Substitutions in a nanobody against a putative pre-16S rRNA nuclease

The target is a putative pre-16S rRNA nuclease from Aquificaceae: MKVLALDYGSKRIGLALGDTSLNIASPLGVFENREGVVEKIRNLISEYRVSLLIVGLPLTPRGQKGQRAKEVEEFVKKLRESLPEEIELLMWDERYTTKEAYWLLQDLPPTKRKKLKDSLSAYIILKEYLESL

The starting nanobody, numbered sequentially rather than by an antibody scheme: QVQLQESGGGLVQAGGSLRLSCTASGRTRSVNYMGWFRQAPGKDREFVAAISLIRGSTDNAGSVKGRFTISRDNAKNTVYLQMNSLKPEDTAVYYCAASRYPRLSDPDDVDYWGQGTQVTVSS

Folding the sequences together gives this model.
Amino acid sequence: MKVLALDYGSKRIGLALGDTSLNIASPLGVFENREGVVEKIRNLISEYRVSLLIVGLPLTPRGQKGQRAKEVEEFVKKLRESLPEEIELLMWDERYTTKEAYWLLQDLPPTKRKKLKDSLSAYIILKEYLESL
Amino acid sequence: QVQLQESGGGLVQAGGSLRLSCTASGRTRSVNYMGWFRQAPGKDREFVAAISLIRGSTDNAGSVKGRFTISRDNAKNTVYLQMNSLKPEDTAVYYCAASRYPRLSDPDDVDYWGQGTQVTVSS
């Protein structure tokens, strides 16, 4: 199945696309976080026939929802209102990113590294998801 | 849009064991954590145990640590609570709980509740 990972930021949203059957992930760069971004994401989901959306959740070290986590929740609410009901959404805990995920990034081709600078967190989320399967 | 169904409750003598099961149905890919809360008569619901459906990590309330073990079977969308060395104080209605967020430690974390199953521990 096709999976899209999002790293929400107040100014930019990082993106990565993956396929669980092929066990591959690719960074897609960023969208600017301004009016119309939800529609851009919906169009991407439709174009690539994404069935699962993974959104990073920046919890505090104690596991509480801080201000940034609440902003992500508001964004996710808007996304859900715009998406077909069959698209599933998974919140991803960012507190447990491992060194192993960063080492895998070092082996990417130069062209993928350029996109990676802009979407590193989304790519890491997606790689960790694929490894959790 | 997630439904939870508990089973396995009943009457047991002190020192005995029970195993509770909870099966999730519906949009289960959005569920991060599943676990158990319990409510004794006249008390608030309290956390018992939880497991991450993603990472497999577990957490137990101090009062049941070493006696209760939570586990999962993701292929069946089911979590289990193995309750050993049961005490009369463990008598309560046990509720399955699920959270879409990667935490489950108090009732405010819960997005979906089960109907509850009675556990009664006689002395």
């Amino acid at each position: 199945m096709k999976v899209l990972a999002l790293d929400y930021g107040s100014k930019r949203i990082g993106l990565a696309l993956g396929d669980t059957s092929l066990n591959i992930a690719s960074p897609l760069g960023v969208f600017e976080n301004r009016e119309g971004v939800v529609e851009k994401i919906r169009n991407l989901i439709s174009e690539y026939r994404v069935s699962l959306l993974i959104v990073g959740l920046p919890l505090t070290p104690r596991g509480q929802k801080g201000q940034r986590a609440k902003e992500v929740e508001e964004f996710v609410k808007k996304l859900r209102e715009s998406l077909p009901e069959e698209i599933e959404l998974l919140m991803w805990d960012e507190r447990y990113t491992t060194k192993e995920a960063y080492w895998l990034l070092q082996d990417l081709p130069p062209t993928k590294r350029k996109k990676l600078k802009d979407s590193l967190s989304a790519y890491i989320i997606l790689k960790e998801y694929l490894e959790s399967l | 849009q997630v439904q939870l169904q508990e089973s396995g409750g009943g009457l047991v003598q002190a020192g005995g064991s029970l195993r509770l099961s909870c099966t999730a149905s519906g949009r289960t890919r959005s569920v991060n954590y599943m676990g158990w809360f319990r409510q004794a008569p006249g008390k608030d619901r309290e956390f018992v145990a939880a497991i991450s459906l993603i990472r497999g990590s577990t957490d137990n309330a101090g009062s049941v640590k070493g006696r209760f073990t939570i586990s999962r079977d993701n292929a069946k969308n089911t979590v289990y609570l193995q309750m050993n060395s049961l005490k009369p104080e463990d008598t309560a209605v046990y509720y399955c709980a699920a959270s879409r967020y990667p935490r489950l430690s108090d009732p405010d974390d819960v997005d979906y509740w089960g109907q509850g199953t009675q556990v009664t521990v006689s002395s």

All structures here, and all gains, losses and ties, are computational estimates rather than measurements.

The first trial is R103W in the binder's CDR3, and its affinity probably sinks below that of the starting design. The arginine hydrogen bonds to the backbone of target G63 and lies against target K65, despite their shared positive charge. With tryptophan there is no reliable model of the complex. A rigid ring may be unable to reach that backbone as a long, flexible donor does.

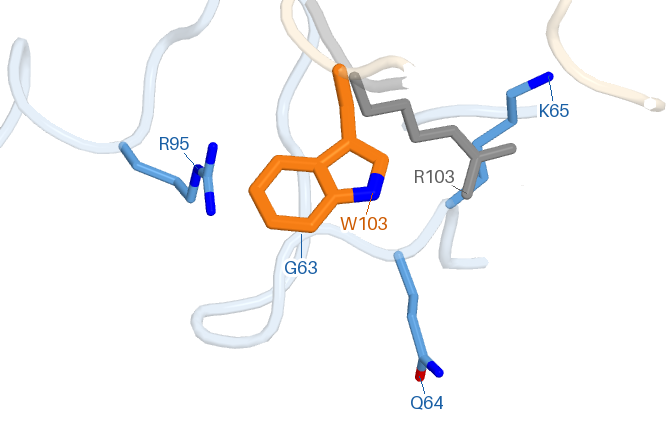
R103W near target G63, Q64, K65 and R95, with the old side chain gray, the new one orange and target residues blue. The close-ups each come from a single predicted structure, whose polar contacts are dashed; the text goes by what most predictions agree on, which may be fewer bonds.

For the binder carrying I54F in CDR2, predicted association is favored over the starting design. Isoleucine rests against target W92 alone, whereas phenylalanine also reaches L90, Y129 and S132, suggesting that the ring better fills this largely hydrophobic patch. Elsewhere, binder R100 gains packing and a backbone hydrogen bond with target M91, while binder R55 loses its bond to target D93. The I54F design becomes the parent sequence, the best so far and the base for further substitutions.

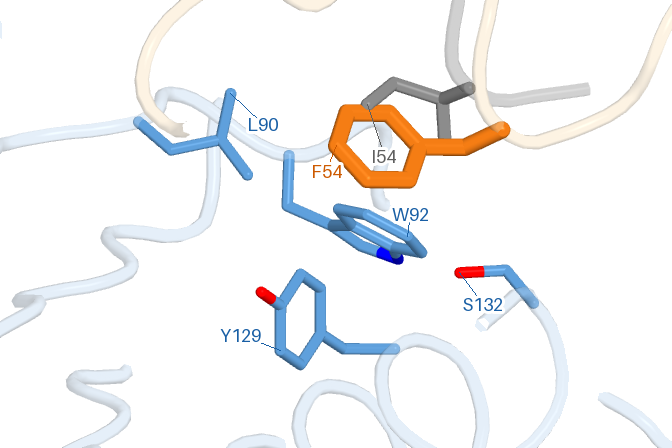
I54F with target L90, W92, Y129 and S132.

The binder with R103K is a weaker predicted hit than the parent sequence. Lysine keeps the positive charge but only grazes target G63, where arginine makes a hydrogen bond to the backbone. Binder R55 regains its bond to target D93, evidently without compensating. Charge alone does not seem to be what position 103 needs.

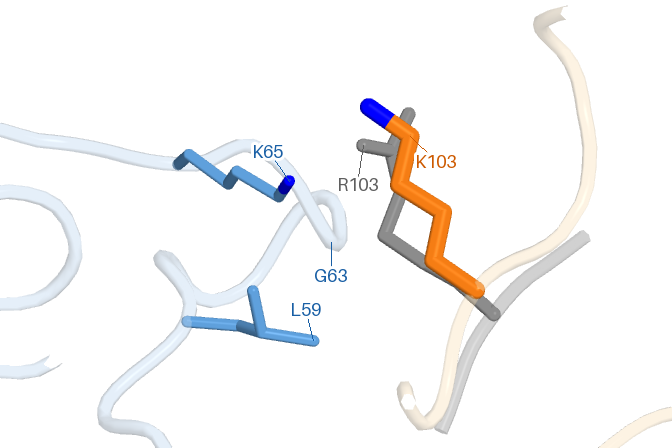
R103K with target L59, G63 and K65.

For the variant combining R55Y, R100V and D109G, we'd expect binding to be far weaker than the parent sequence's. The substitutions remove the salt bridges from binder R55 to target E128 and from binder D109 to target K65, and replace the residue that pairs with the backbone of target M91. No dependable complex emerges, and this trial cannot divide the blame.

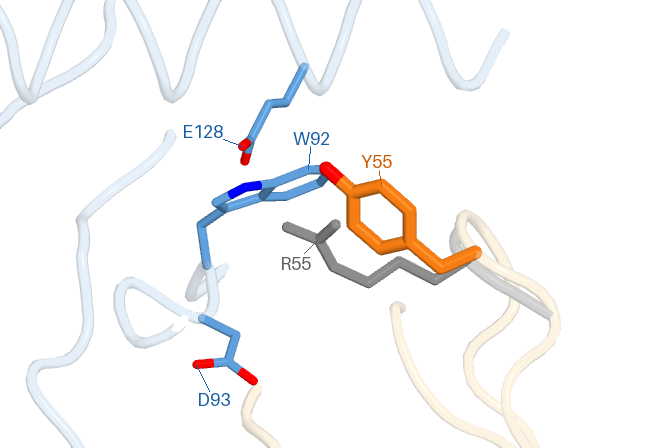
R55Y laid onto the earlier design's pose, with target W92, D93 and E128.

With S30G, Y33S and R100S on the binder, computed affinity increases greatly relative to the parent sequence. In CDR3, R100 holds a positive charge close to target R80. Serine hydrogen bonds to R80 instead, sits against target L90 and keeps the backbone pairing with M91. In CDR1, position 30 only skims the target before and after, and position 33 has no persistent contact. Binder R55 also picks up contacts with target W92 and D93, while binder R29 loses its salt bridge to target E88. Trading repulsion for a hydrogen bond is a plausible explanation, but no variant isolates it. All three substitutions carry forward.

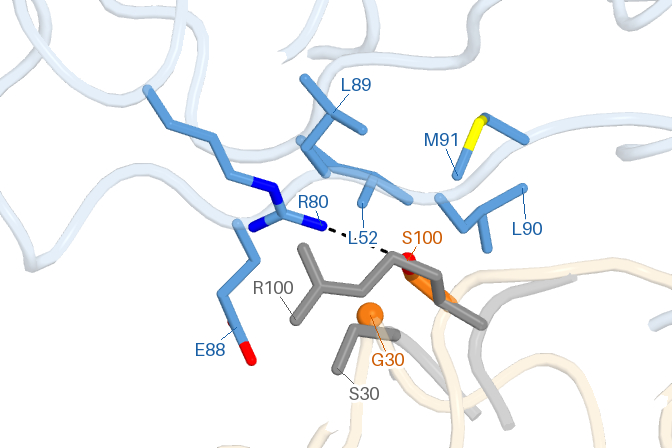
R100S and S30G with target L52, R80, E88, L89, L90 and M91.

Introducing S100D, P102A and R103T into CDR3 sharply decreases predicted affinity. In the parent sequence, S100 bonds to target R80 and P102 nestles against target L57, M91 and D93. Aspartate might look like a good partner for R80, yet the variant cannot be placed on the target with confidence. Losing proline's packing and rigidity could be responsible, as could either of the other changes.

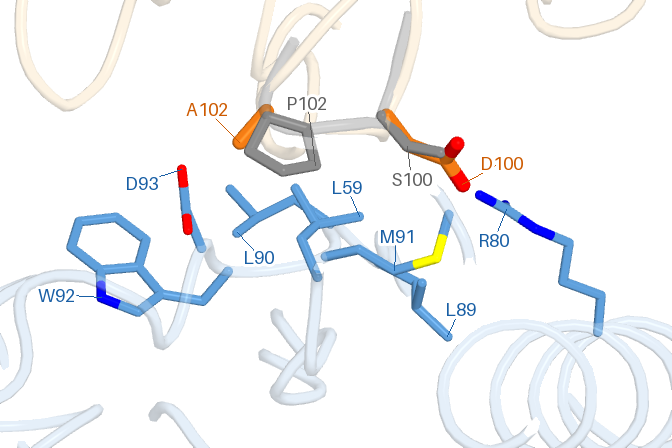
S100D and P102A laid onto the earlier design's pose, with target residues including R80, L90, M91 and D93.

The R29A variant's affinity probably falls far below the parent sequence's. This CDR1 arginine lies along target M1 and E88, and its backbone hydrogen bonds to E88. Alanine could in principle keep a backbone bond, but it yields no convincing complex. Since the salt bridge is already absent from the parent sequence, the packing of the long side chain may be what is missed.

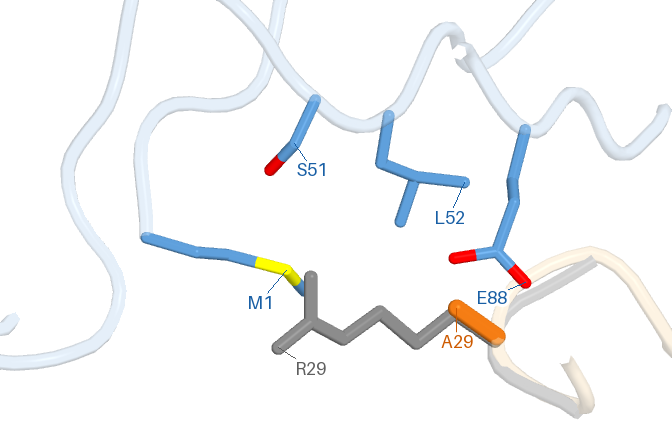
R29A laid onto the earlier design's pose, with target M1, S51, L52 and E88.

For the binder carrying R55S, modelled association is strongly disfavored relative to the parent sequence. This CDR2 arginine rests on target W92 and Y96, hydrogen bonds to the D93 backbone and forms a salt bridge with E128. Serine is uncharged and presumably too short to span those partners, and the variant has no well-defined binding mode.

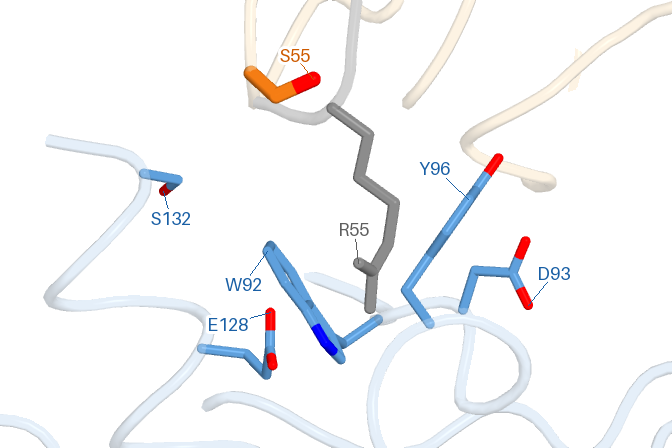
R55S with target W92, D93, Y96, E128 and S132.

The binder with S52N comes out as a stronger predicted hit than the parent sequence. Neither serine nor asparagine at this CDR2 position keeps a steady hold on the target, so the contacts do not explain the gain. An effect on the loop's own shape is possible, though speculative. S52N joins the parent sequence.

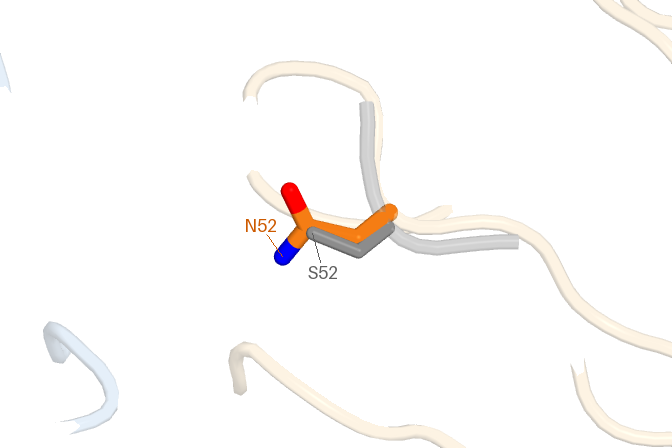
S52N, with no target residue close enough to be drawn.

For R55Y on its own, we'd expect much weaker binding than the parent sequence's. Tyrosine still lies against target W92 and hydrogen bonds to W92 and E128, but it gives up the salt bridge, the bond to the D93 backbone and the Y96 contact. The binder also shifts, and its R27, T28 and R29 lose contacts with target E88. A neutral hydrogen bond appears to be a poor replacement for the charge pair.

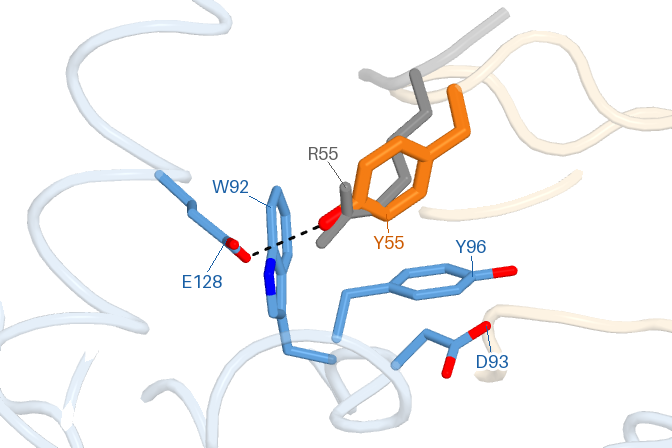
R55Y with target W92, D93, Y96 and E128.

With T28G in CDR1, computed affinity decreases relative to the parent sequence. The backbone of T28 hydrogen bonds to target E88, while glycine merely brushes E85, I87 and E88. Its neighbors rearrange too: binder R27 comes off target E86 and E88, and binder R29 leaves target M1, gaining a backbone bond with L89 but landing beside the positive R80. Glycine's flexibility may let the loop settle less favorably.

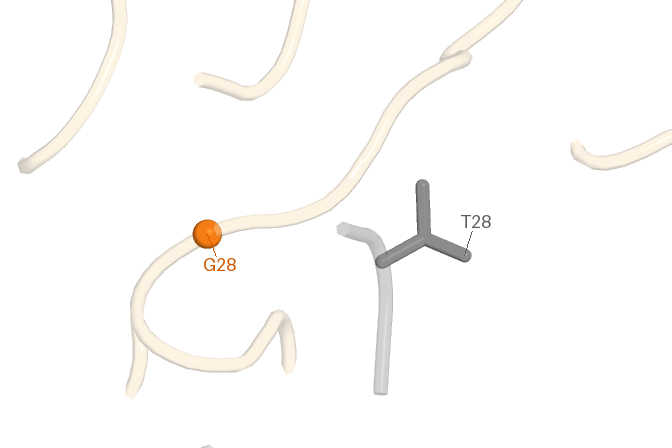
T28G, with the old binder laid onto the new pose and no target residue close enough to be drawn.

Introducing R55M is predicted to cut affinity severely. Methionine has much of arginine's length and could plausibly lie on target W92 and Y96, but it can neither pair with E128 nor donate a hydrogen bond to the D93 backbone. No trustworthy complex results. Together with serine and tyrosine, this suggests that the site needs arginine's charged tip as well as its reach.

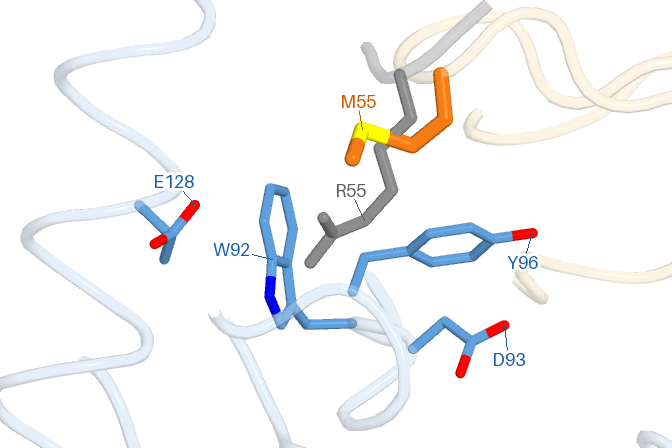
R55M with target W92, D93, Y96 and E128.

The affinity of the variant with R27N, N32W and F54M probably drops far below the parent sequence's. Each replaced residue has a role: binder R27 contacts target E86 and E88, binder N32 touches target L90 and bonds to the M91 backbone, and binder F54 fills the patch around target W92. The variant's placement is uncertain. Crowding by tryptophan and loss of the phenyl ring are both reasonable suspects, but neither is tested alone.

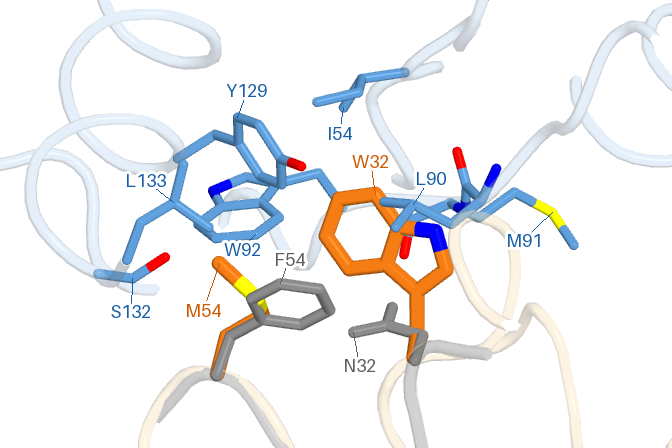
F54M and N32W laid onto the earlier design's pose, with target residues including L90, M91, W92 and Y129.

For the binder carrying R29D, predicted association is heavily disfavored relative to the parent sequence. The arginine that covers target M1 and E88 gives way to a short acidic side chain, and no credible bound arrangement is found. Repulsion from E88 may contribute, although neutral alanine also fares badly, so lost packing is the explanation that fits both.

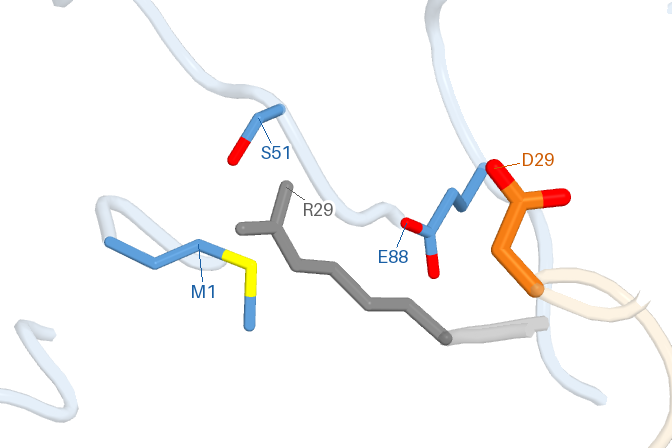
R29D with target M1, S51 and E88.

The binder with R29H, R103I and D109N is modelled as a weaker hit than the parent sequence. Histidine preserves the contacts with target M1 and E88 and adds L52, consistent with a need for bulk at position 29. Isoleucine leans on target L59 and G63 but loses arginine's hydrogen bonds to the R62 and G63 backbones. Asparagine reduces the salt bridge with target K65 to a hydrogen bond. These CDR3 losses may account for the decline, though the three effects cannot be separated.

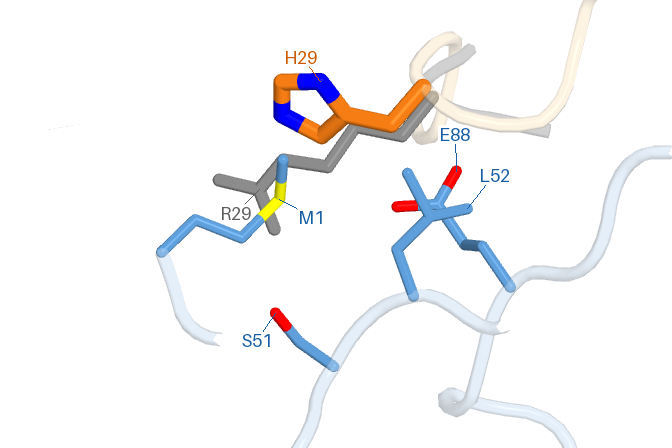
R29H with target M1, S51, L52 and E88.

For the R103Q variant, we'd expect binding on par with the parent sequence's. Glutamine keeps the hydrogen bond to the target G63 backbone, loses the one to R62, and bonds to target R95 where arginine brings a like charge. Set beside the lysine result, this suggests that reaching G63 with a donor matters more than being positive. The parent sequence keeps R103.

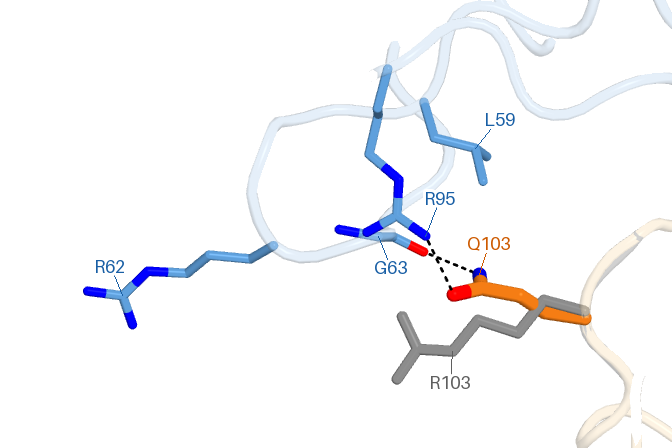
R103Q with target L59, R62, G63 and R95.

With Y101V in CDR3, predicted affinity decreases steeply relative to the parent sequence. The tyrosine lies against target L57, K65, E73 and M91 and hydrogen bonds to E73. Valine is hydrophobic but has neither the reach nor the hydroxyl, which may be why the variant finds no clear seat on the target.

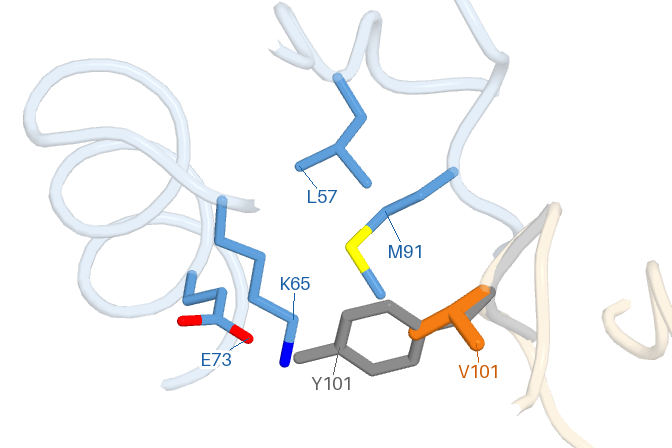
Y101V laid onto the earlier design's pose, with target L57, K65, E73 and M91.

Introducing N32G, Y101D and D109K greatly lowers computed affinity. The binder loses the side chains that meet target L90 and M91, and in the original orientation D101 would face target E73 and K109 would face target K65, both like-charge pairings. The model adopts a different orientation, with G32 glancing off target S26, D101 just reaching target K112 and the K109 backbone bonding to K112. Lost packing and repulsion may both contribute.

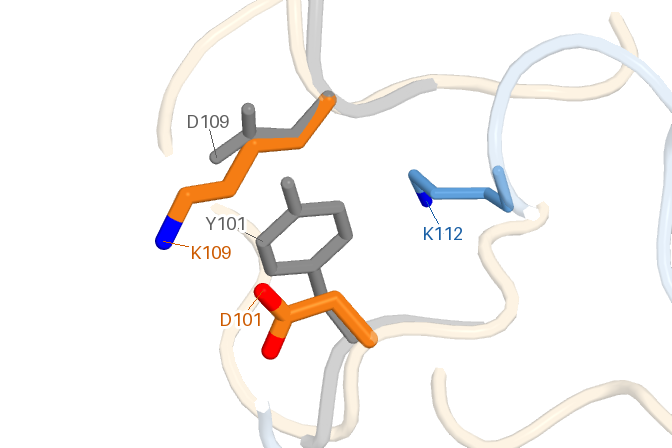
Y101D and D109K near target K112, with the old binder laid onto the new pose.

The best design overall carries S30G, Y33S, S52N, I54F and R100S, and is predicted to bind far better than the start, with a confidently modelled interface: QVQLQESGGGLVQAGGSLRLSCTASGRTRGVNSMGWFRQAPGKDREFVAAINLFRGSTDNAGSVKGRFTISRDNAKNTVYLQMNSLKPEDTAVYYCAASSYPRLSDPDDVDYWGQGTQVTVSS

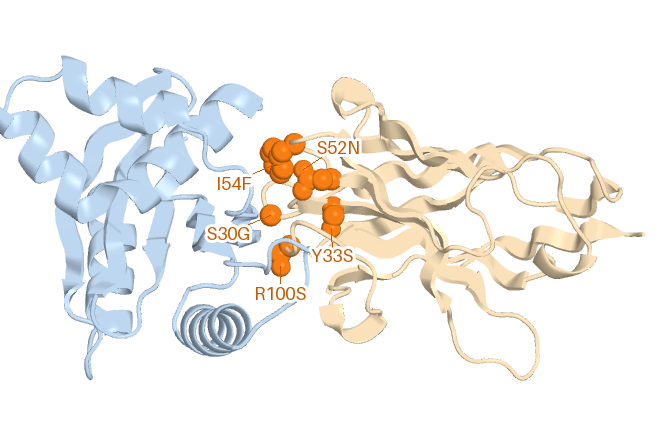
The whole final complex, with the target pale blue, the binder pale orange and side chains that differ from the start as orange spheres.

The predictions favor a binder that follows the target strand from E88 to D93, hydrogen bonding to its backbone and covering the side chains around it. In CDR2, that means an aromatic F54 against target L90, W92 and Y129, and an arginine at 55 that combines packing with a salt bridge to target E128. Asparagine is preferred to serine at binder position 52, for reasons the contacts do not show. In CDR3, the models favor Y101 reaching target E73 and a long hydrogen bond donor at 103, arginine or glutamine, that meets the target G63 backbone. In CDR1, they favor keeping T28 and a large side chain at 29 against target M1 and E88.

Support for the other positions comes only from combined substitutions. It points to a small polar residue at binder position 100 beside target R80, to binder N32 and P102 against target M91, and to an acidic residue at 109 opposite target K65. The predictions argue against shortening binder residues 29 or 101, putting serine, methionine or tyrosine at 55, glycine at 28, or lysine or tryptophan at 103, and, more tentatively, against placing a positive charge next to target R80.